# A minibinder for a hemerythrin family protein from Eubacteriales

Target sequence: MDKIFPWEPMLETGIDVVDRQHMEFLKHLNLFILRVKGGQESSAQAALEELDYLRYYIQLHFSTEEGYMVQSDDRQYREHQAEHKHLAFQVKALSSKIHEDSSQEEIQELFELLNQWVKDHILTWDLQFSVRYRTWAAERKKQG

Starting binder: MRRSERERKRLLREALEEFRRLRARYRYYLERLARGDSDPDDRAIIERLAEELSEVKRRIWDLA

Predicted starting complex, target first:
Amino acid sequence: MDKIFPWEPMLETGIDVVDRQHMEFLKHLNLFILRVKGGQESSAQAALEELDYLRYYIQLHFSTEEGYMVQSDDRQYREHQAEHKHLAFQVKALSSKIHEDSSQEEIQELFELLNQWVKDHILTWDLQFSVRYRTWAAERKKQG
Amino acid sequence: MRRSERERKRLLREALEEFRRLRARYRYYLERLARGDSDPDDRAIIERLAEELSEVKRRIWDLA
Repeated sequence: MDKIFPWEPMLETGIDVVDRQHMEFLKHLNLFILRVKGGQESSAQAALEELDYLRYYIQLHFSTEEGYMVQSDDRQYREHQAEHKHLAFQVKALSSKIHEDSSQEEIQELFELLNQWVKDHILTWDLQFSVRYRTWAAERKKQG
Repeated sequence: MRRSERERKRLLREALEEFRRLRARYRYYLERLARGDSDPDDRAIIERLAEELSEVKRRIWDLA
């Protein structure tokens, strides 16, 4: 994966906090890609900094989404939380594997994780949750 | 053999057109629900449109 991903309407969930956090995720992903392609600094250092960000992002973002899911009694809360735990495990595994002398192949594993994260989690699980949340919220307002 | 760049761009254009149509329908029903104009079937329609949107967005992600 070597392309820059601009924020686009197709990535919006319609929940402002979630969208802001997804936009920050993409900003860091793009910075990581640019630093690796720039060739001036160690690709391993860029990967370590991205992993540091991901550990922060996981705590903030998964808590945010799970809070909305609890509020709306989301019918897929447990399954979505399991997806979050799997992603956190993958970040932990890469964090144990990547170091200042890591190979390009190991750093490519981080690219692949981030690509799958957008495609298989953000564009799937997060969008579906957001629809259920927005529907719940709209019906709640109608009831007063 | 990569005539694929022209084909990729064509497929991307088509997917973006489909995305715009789906999003317009999705926003219409969601806004109708928010106004209180909703029909009992609207939830099922909204959820189906969201699934179609997820599929087209994943396709755009792969083609972009």

Every structure and binding outcome here comes from computation, not from experiment.

## The helix faces and the loop between them

In the starting binder, Leu33 rests against the target's Thr135 and Ala138, Ser54 hydrogen-bonds to the target's Leu123 backbone, and terminal Ala64 grazes target Lys3. If you try p.Leu33Ile, p.Ser54Val and p.Ala64Leu together, what do you anticipate?

Predicted binding improves, so this mutant becomes the template, the best design so far, on which further substitutions are made. Ile33 meets target Ala138 and Glu139, Val54 nestles against Thr124, Leu127 and Gln128, and Leu64 reaches Phe5. Burying more nonpolar surface probably helps, though no one substitution can take the credit.

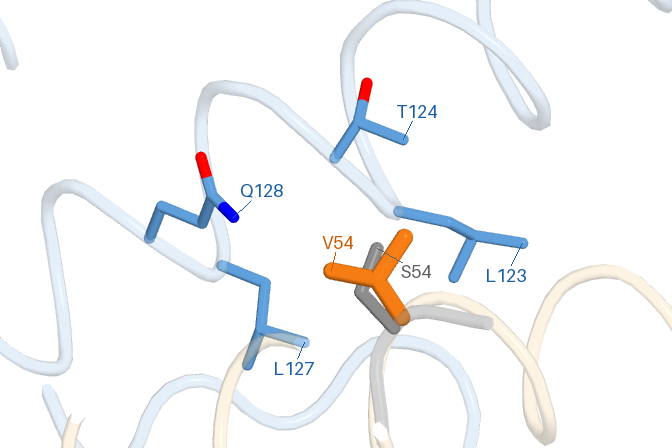
The p.Ser54Val site, with the old side chain gray, the new one orange, and target Leu123, Thr124, Leu127 and Gln128 blue. Throughout, dashed lines are the polar contacts of just the one model drawn; a bond that most other predictions lack is treated as absent in the text.

Tyr26, on the binder's first helix, leans on target Val131, while Leu53, on the second, skims target Leu127. How does predicted affinity respond to p.Tyr26Trp with p.Leu53Phe?

It falls sharply, and the template stands. The mutant has no reliably modelled position on the target. The larger rings may crowd the interface or the binder's own core, and either could be responsible.

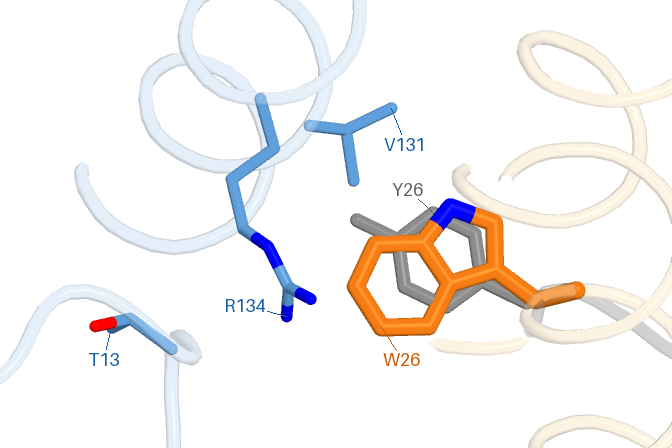
The p.Tyr26Trp site, with target Thr13, Val131 and Arg134.

The binder's loop residue Ser38 makes no lasting contact with the target. Would you expect p.Ser38Asp to loosen the binder's hold?

No, the predicted hold is about the same, and Ser38 stays. Asp38 forms a salt bridge with target Lys142, but a charge pair on a loop may gain little over contact with water.

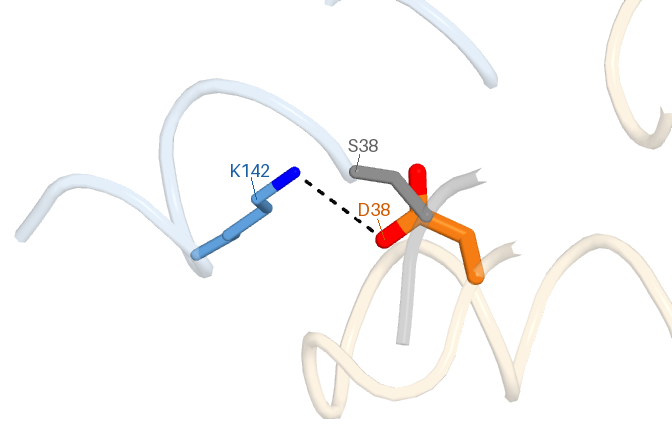
The p.Ser38Asp site, with target Lys142.

## Around the target's N-terminal stretch

Leu16, on the binder's first helix, also lacks a regular partner on the target. What outcome do you anticipate from p.Leu16Arg?

Predicted binding improves, and the template takes on Arg16. It forms a salt bridge with target Glu8. The long, positive side chain apparently reaches an acid that leucine could not use.

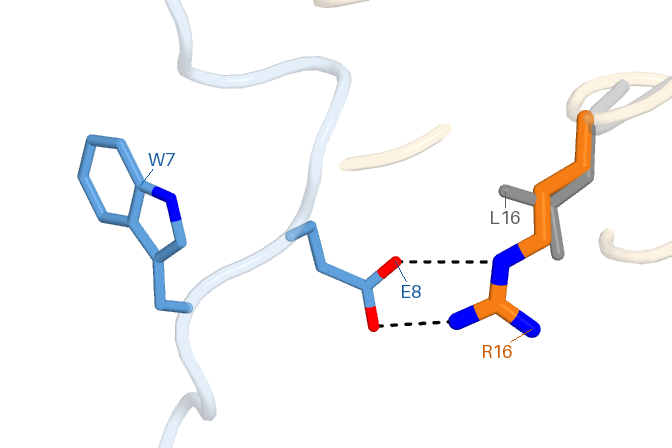
The p.Leu16Arg site, with target Trp7 and Glu8.

The binder's Arg8 lies near target Lys3, another positive charge. Its Lys57 hydrogen-bonds to the backbone of target Met10 and Glu12 and lies against Met10, Leu123 and Leu127. What happens to predicted affinity with p.Arg8Ser and p.Lys57Ala?

It rises, and both substitutions join the template. Ser8 stays clear of the target, while Ala57 still touches Met10 and Leu123. The binder's Arg23 now bonds to the target's Pro9 backbone and pairs with Glu12, although binder Phe19 loses Pro9. Relief of repulsion, or removal of a charge from a greasy patch, could explain the gain.

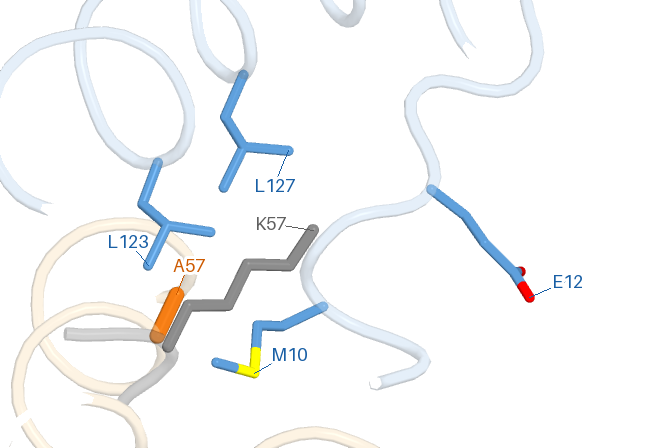
The p.Lys57Ala site, with target Met10, Glu12, Leu123 and Leu127.

Besides those Arg23 links, the template has Tyr26 against target Val131, and Arg58 pairing with target Asp120 and hydrogen-bonding to Thr124 and the Lys119 backbone. Would you expect p.Arg23Ser, p.Tyr26Val and p.Arg58Gln together to loosen the hold?

Yes, the predicted hold weakens, and the template is kept. The binder sits differently, with Ser23 brushing target Met10, Val26 against Met10 and Leu123, and Gln58 skimming Gln108, Phe111, Glu112 and Asn115. Losing both arginines' polar links may unseat it, but the smaller residue at 26 could also contribute.

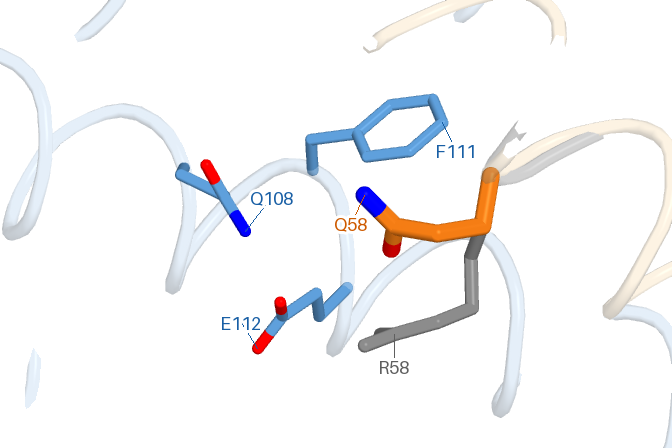
The p.Arg58Gln site, with the old binder laid onto the new pose and target Gln108, Phe111 and Glu112.

## Along the binder's second helix

The binder's Glu47 forms a salt bridge with target Arg75. What do you anticipate from p.Glu47Asp?

Predicted binding is essentially unchanged, and Glu47 stays. The shorter aspartate makes the same bridge, suggesting that this pairing tolerates either length.

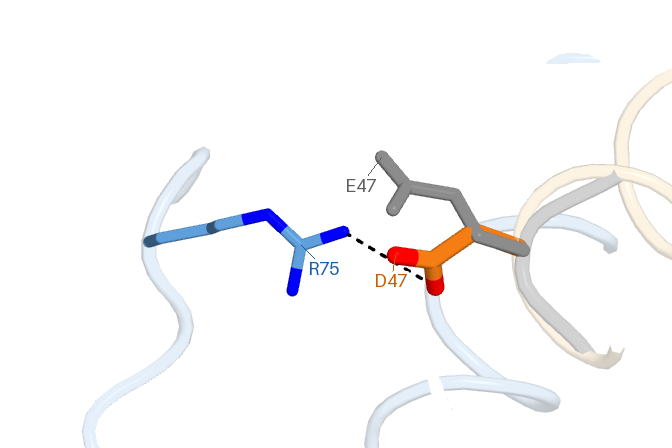
The p.Glu47Asp site, with target Arg75.

The binder's Trp61 sits among target Phe5, Met10, Val118, Lys119 and Leu123 and hydrogen-bonds to Asn115. How does p.Trp61His change predicted affinity?

It drops steeply, so Trp61 remains. His61 keeps the hydrogen bond and most neighbors but loses Met10, and binder Leu64 loses target Phe5. The smaller, more polar ring probably fills this largely nonpolar pocket poorly.

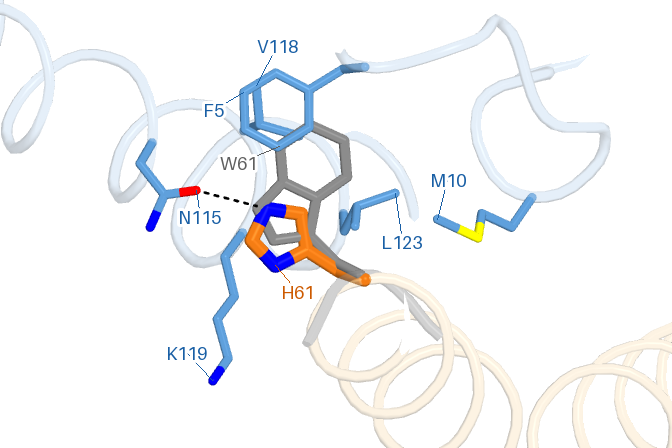
The p.Trp61His site, with target Phe5, Met10, Asn115, Val118, Lys119 and Leu123.

One helical turn from that tryptophan, binder Arg58 engages target Lys119, Asp120 and Thr124, despite sharing the lysine's charge. Would you expect p.Arg58Gln with p.Trp61His to loosen the hold?

Yes, the predicted hold is far weaker than the template's, and neither is adopted. No dependable binding arrangement emerges. Histidine is already very costly alone, and losing the Asp120 salt bridge may unsettle the complex further.

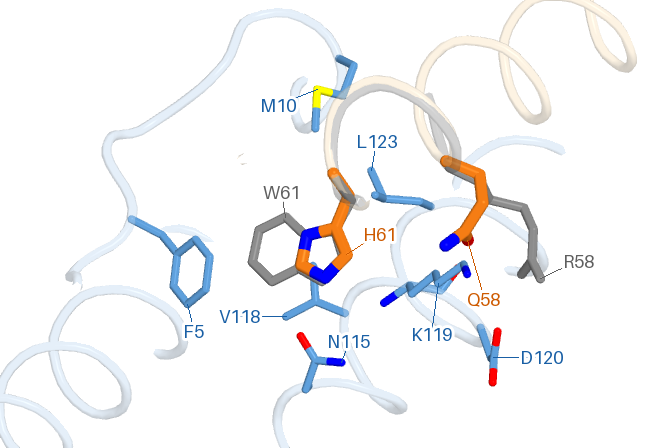
The p.Trp61His and p.Arg58Gln mutant laid onto the template's pose, with target residues including Phe5, Met10, Lys119 and Asp120.

The binder's Leu53 has only a glancing contact with target Leu127. What do you anticipate from p.Leu53Val alone?

Predicted binding declines greatly, and the leucine stays. The binder adopts another orientation, with Val53 against target Met10. Leucine's slight target contact does not explain this. It may instead brace the binder's helices, a role that could suit neither the shorter valine nor the bulkier phenylalanine tried earlier.

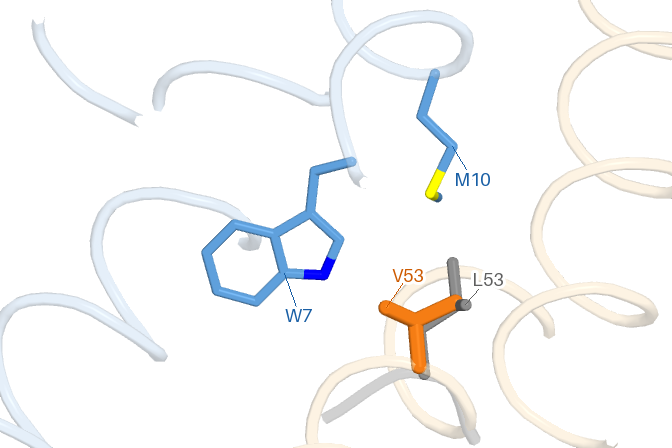
The p.Leu53Val site, with the old binder laid onto the new pose and target Trp7 and Met10.

## The binder's C-terminal end and other interface sites

The binder's Leu64 touches target Phe5 and Glu8, and its backbone hydrogen-bonds to target Lys3. How does predicted affinity respond to p.Leu64Phe?

It holds about steady, and Leu64 is retained. Phe64 spreads over target Phe5, Pro6, Glu8 and Met10 but lacks the bond to Lys3, so the gain and loss may cancel.

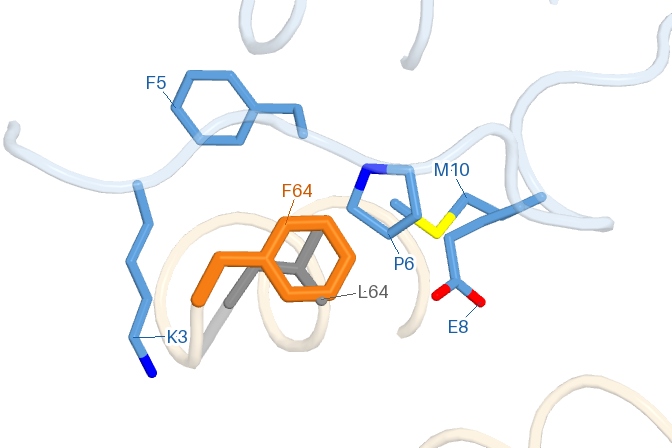
The p.Leu64Phe site, with target Lys3, Phe5, Pro6, Glu8 and Met10.

On the first helix, binder Leu30 lies against target Arg134, Thr135 and Ala138, while Trp61 occupies its pocket by target Phe5 and Met10. Would you expect p.Leu30Gln with p.Trp61His to loosen the hold?

Yes, it is predicted to loosen greatly, and the template stands. Gln30 touches Arg134 and hydrogen-bonds to Thr135 and the target's Val131 backbone. His61 again misses Met10, and binder Asp62 and Leu64 lose their close fit against target Lys119 and Phe5. The new bonds evidently cannot offset the histidine, and glutamine's own effect is unresolved.

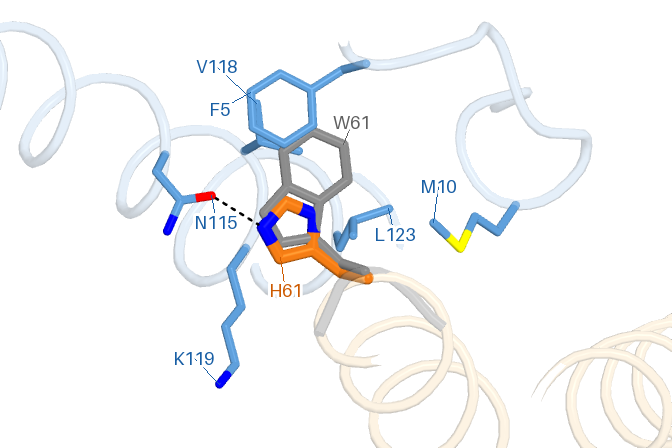
The p.Trp61His site in the double mutant, with target Phe5, Met10, Asn115, Val118, Lys119 and Leu123.

Binder Glu47 pairs with target Arg75, well away from Trp61's contacts around target Val118 and Leu123. What do you anticipate from combining p.Glu47Asp and p.Trp61His?

Predicted binding declines severely, leaving the template as it is. The mutant cannot be placed on the target with confidence. Since aspartate alone makes little difference, the missing tryptophan is the likely cause.

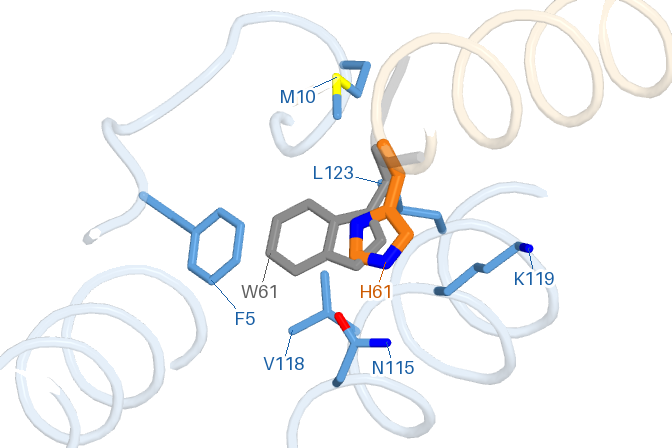
The p.Trp61His site, with the mutant laid onto the template's pose and target Phe5, Met10, Asn115, Val118, Lys119 and Leu123.

The binder's Ile60 rests on target Met10. What does p.Ile60Ala do to predicted affinity?

It falls a long way, so Ile60 stays. Ala60 makes no lasting target contact, and the binder shifts: its Ala57 and Trp61 lose Met10, and its Ala34 loses target Ala138. Isoleucine's bulk seems to support the whole nonpolar cluster around the methionine.

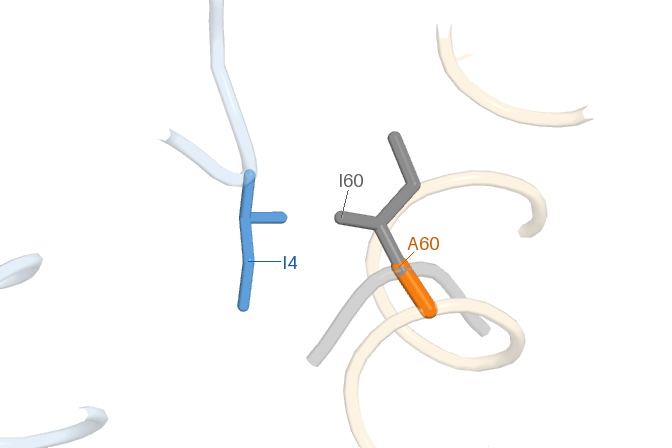
The p.Ile60Ala site, with the old binder laid onto the new pose and target Ile4.

## Around the target's C-terminal helices

Early in the second helix, binder Arg43 forms a salt bridge with target Glu139. Would you expect p.Arg43Ser to loosen the hold?

No, the predicted hold hardly changes, and the template keeps Arg43. Ser43 only grazes Glu139, suggesting that this outlying bridge contributes little.

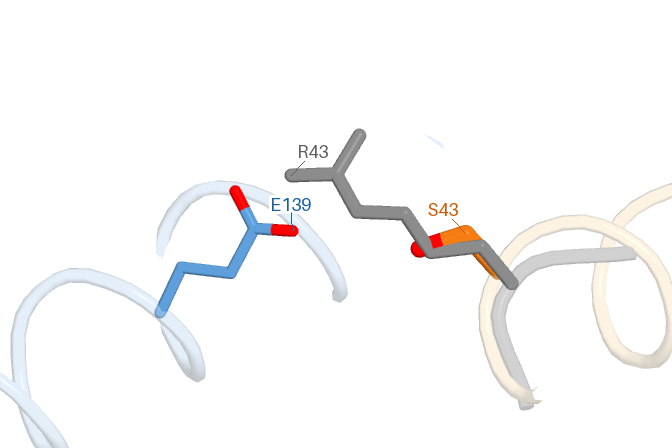
The p.Arg43Ser site, with target Glu139.

The binder's Arg27 sits close to the like charge of target Arg134. What do you anticipate from p.Arg27Lys?

Predicted binding stays about level, and Arg27 remains. Lys27 has no persistent target contact, so any repulsion it relieves is probably mild.

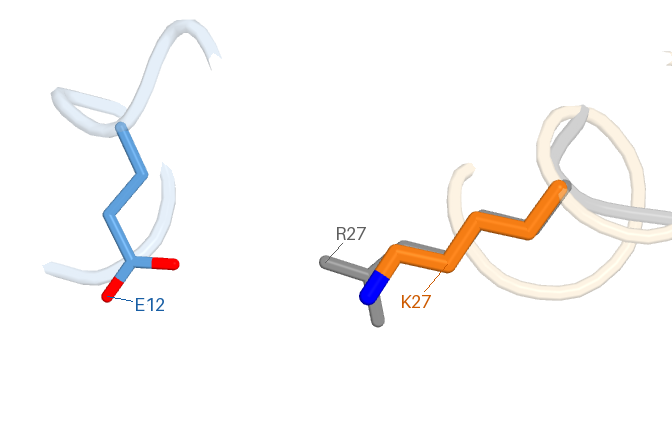
The p.Arg27Lys site, with target Glu12.

Binder Ile33 meets target Ala138 and Glu139, Val54 meets Thr124, Leu127 and Gln128, and Leu64 meets Lys3, Phe5 and Glu8. How does predicted affinity change with p.Ile33Leu, p.Val54Ser and p.Leu64Ala, which restore the starting residues?

It falls, and the template is kept. Leu33 only skims the target, Ser54 hydrogen-bonds to Gln128 and the Leu123 backbone, and Ala64 keeps just its backbone bond to Lys3. Binder Leu30 and Ala34 also lose target Thr135 and Ala138. Snug nonpolar contact again appears worth more than serine's hydrogen bonds, though this holds only for the group.

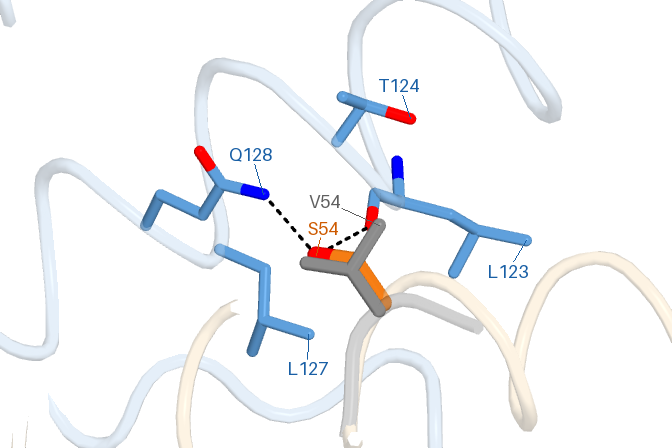
The p.Val54Ser site, with target Leu123, Thr124, Leu127 and Gln128.

## What the target asks of a binder

The best design carries p.Arg8Ser, p.Leu16Arg, p.Leu33Ile, p.Ser54Val, p.Lys57Ala and p.Ala64Leu. Its interface is modelled confidently, and its predicted binding is far better than the starting binder's.

Final binder: MRRSERESKRLLREAREEFRRLRARYRYYLERIARGDSDPDDRAIIERLAEELVEVARRIWDLL

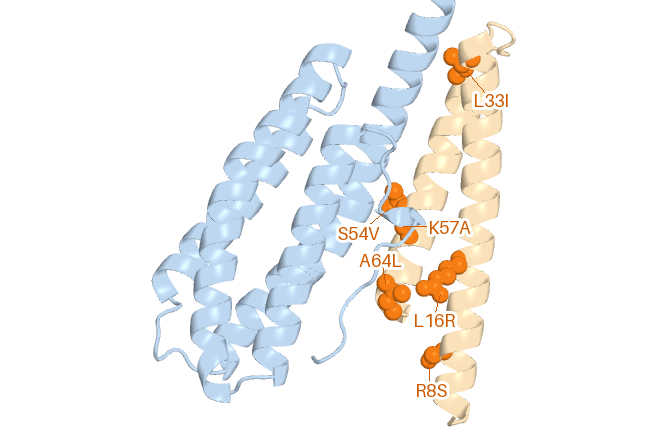
The final complex, with the target pale blue, the binder pale orange, and side chains that differ from the start as orange spheres.

The predictions favor a nonpolar center over target Phe5, Met10, Val118 and Leu123, filled by the binder's large Trp61 and branched Ile60, with Leu53 probably supporting the fold. They also favor Ile33, Val54 and Leu64 as a set, with phenylalanine tolerated at 64, and small Ala57 together with uncharged Ser8.

Among the binder's charges, arginine at 16, facing target Glu8, has the clearest support. Arg23 and Arg58, facing target Glu12 and Asp120, look worth keeping along with Tyr26, though none is tested alone. Binder positions 27, 38, 43 and 47 accept the substitutions tried with little predicted effect, so a salt bridge is no guarantee of a gain.

The computed results argue against histidine at binder position 61, alanine at 60, valine at 53, and enlarging 26 and 53 together.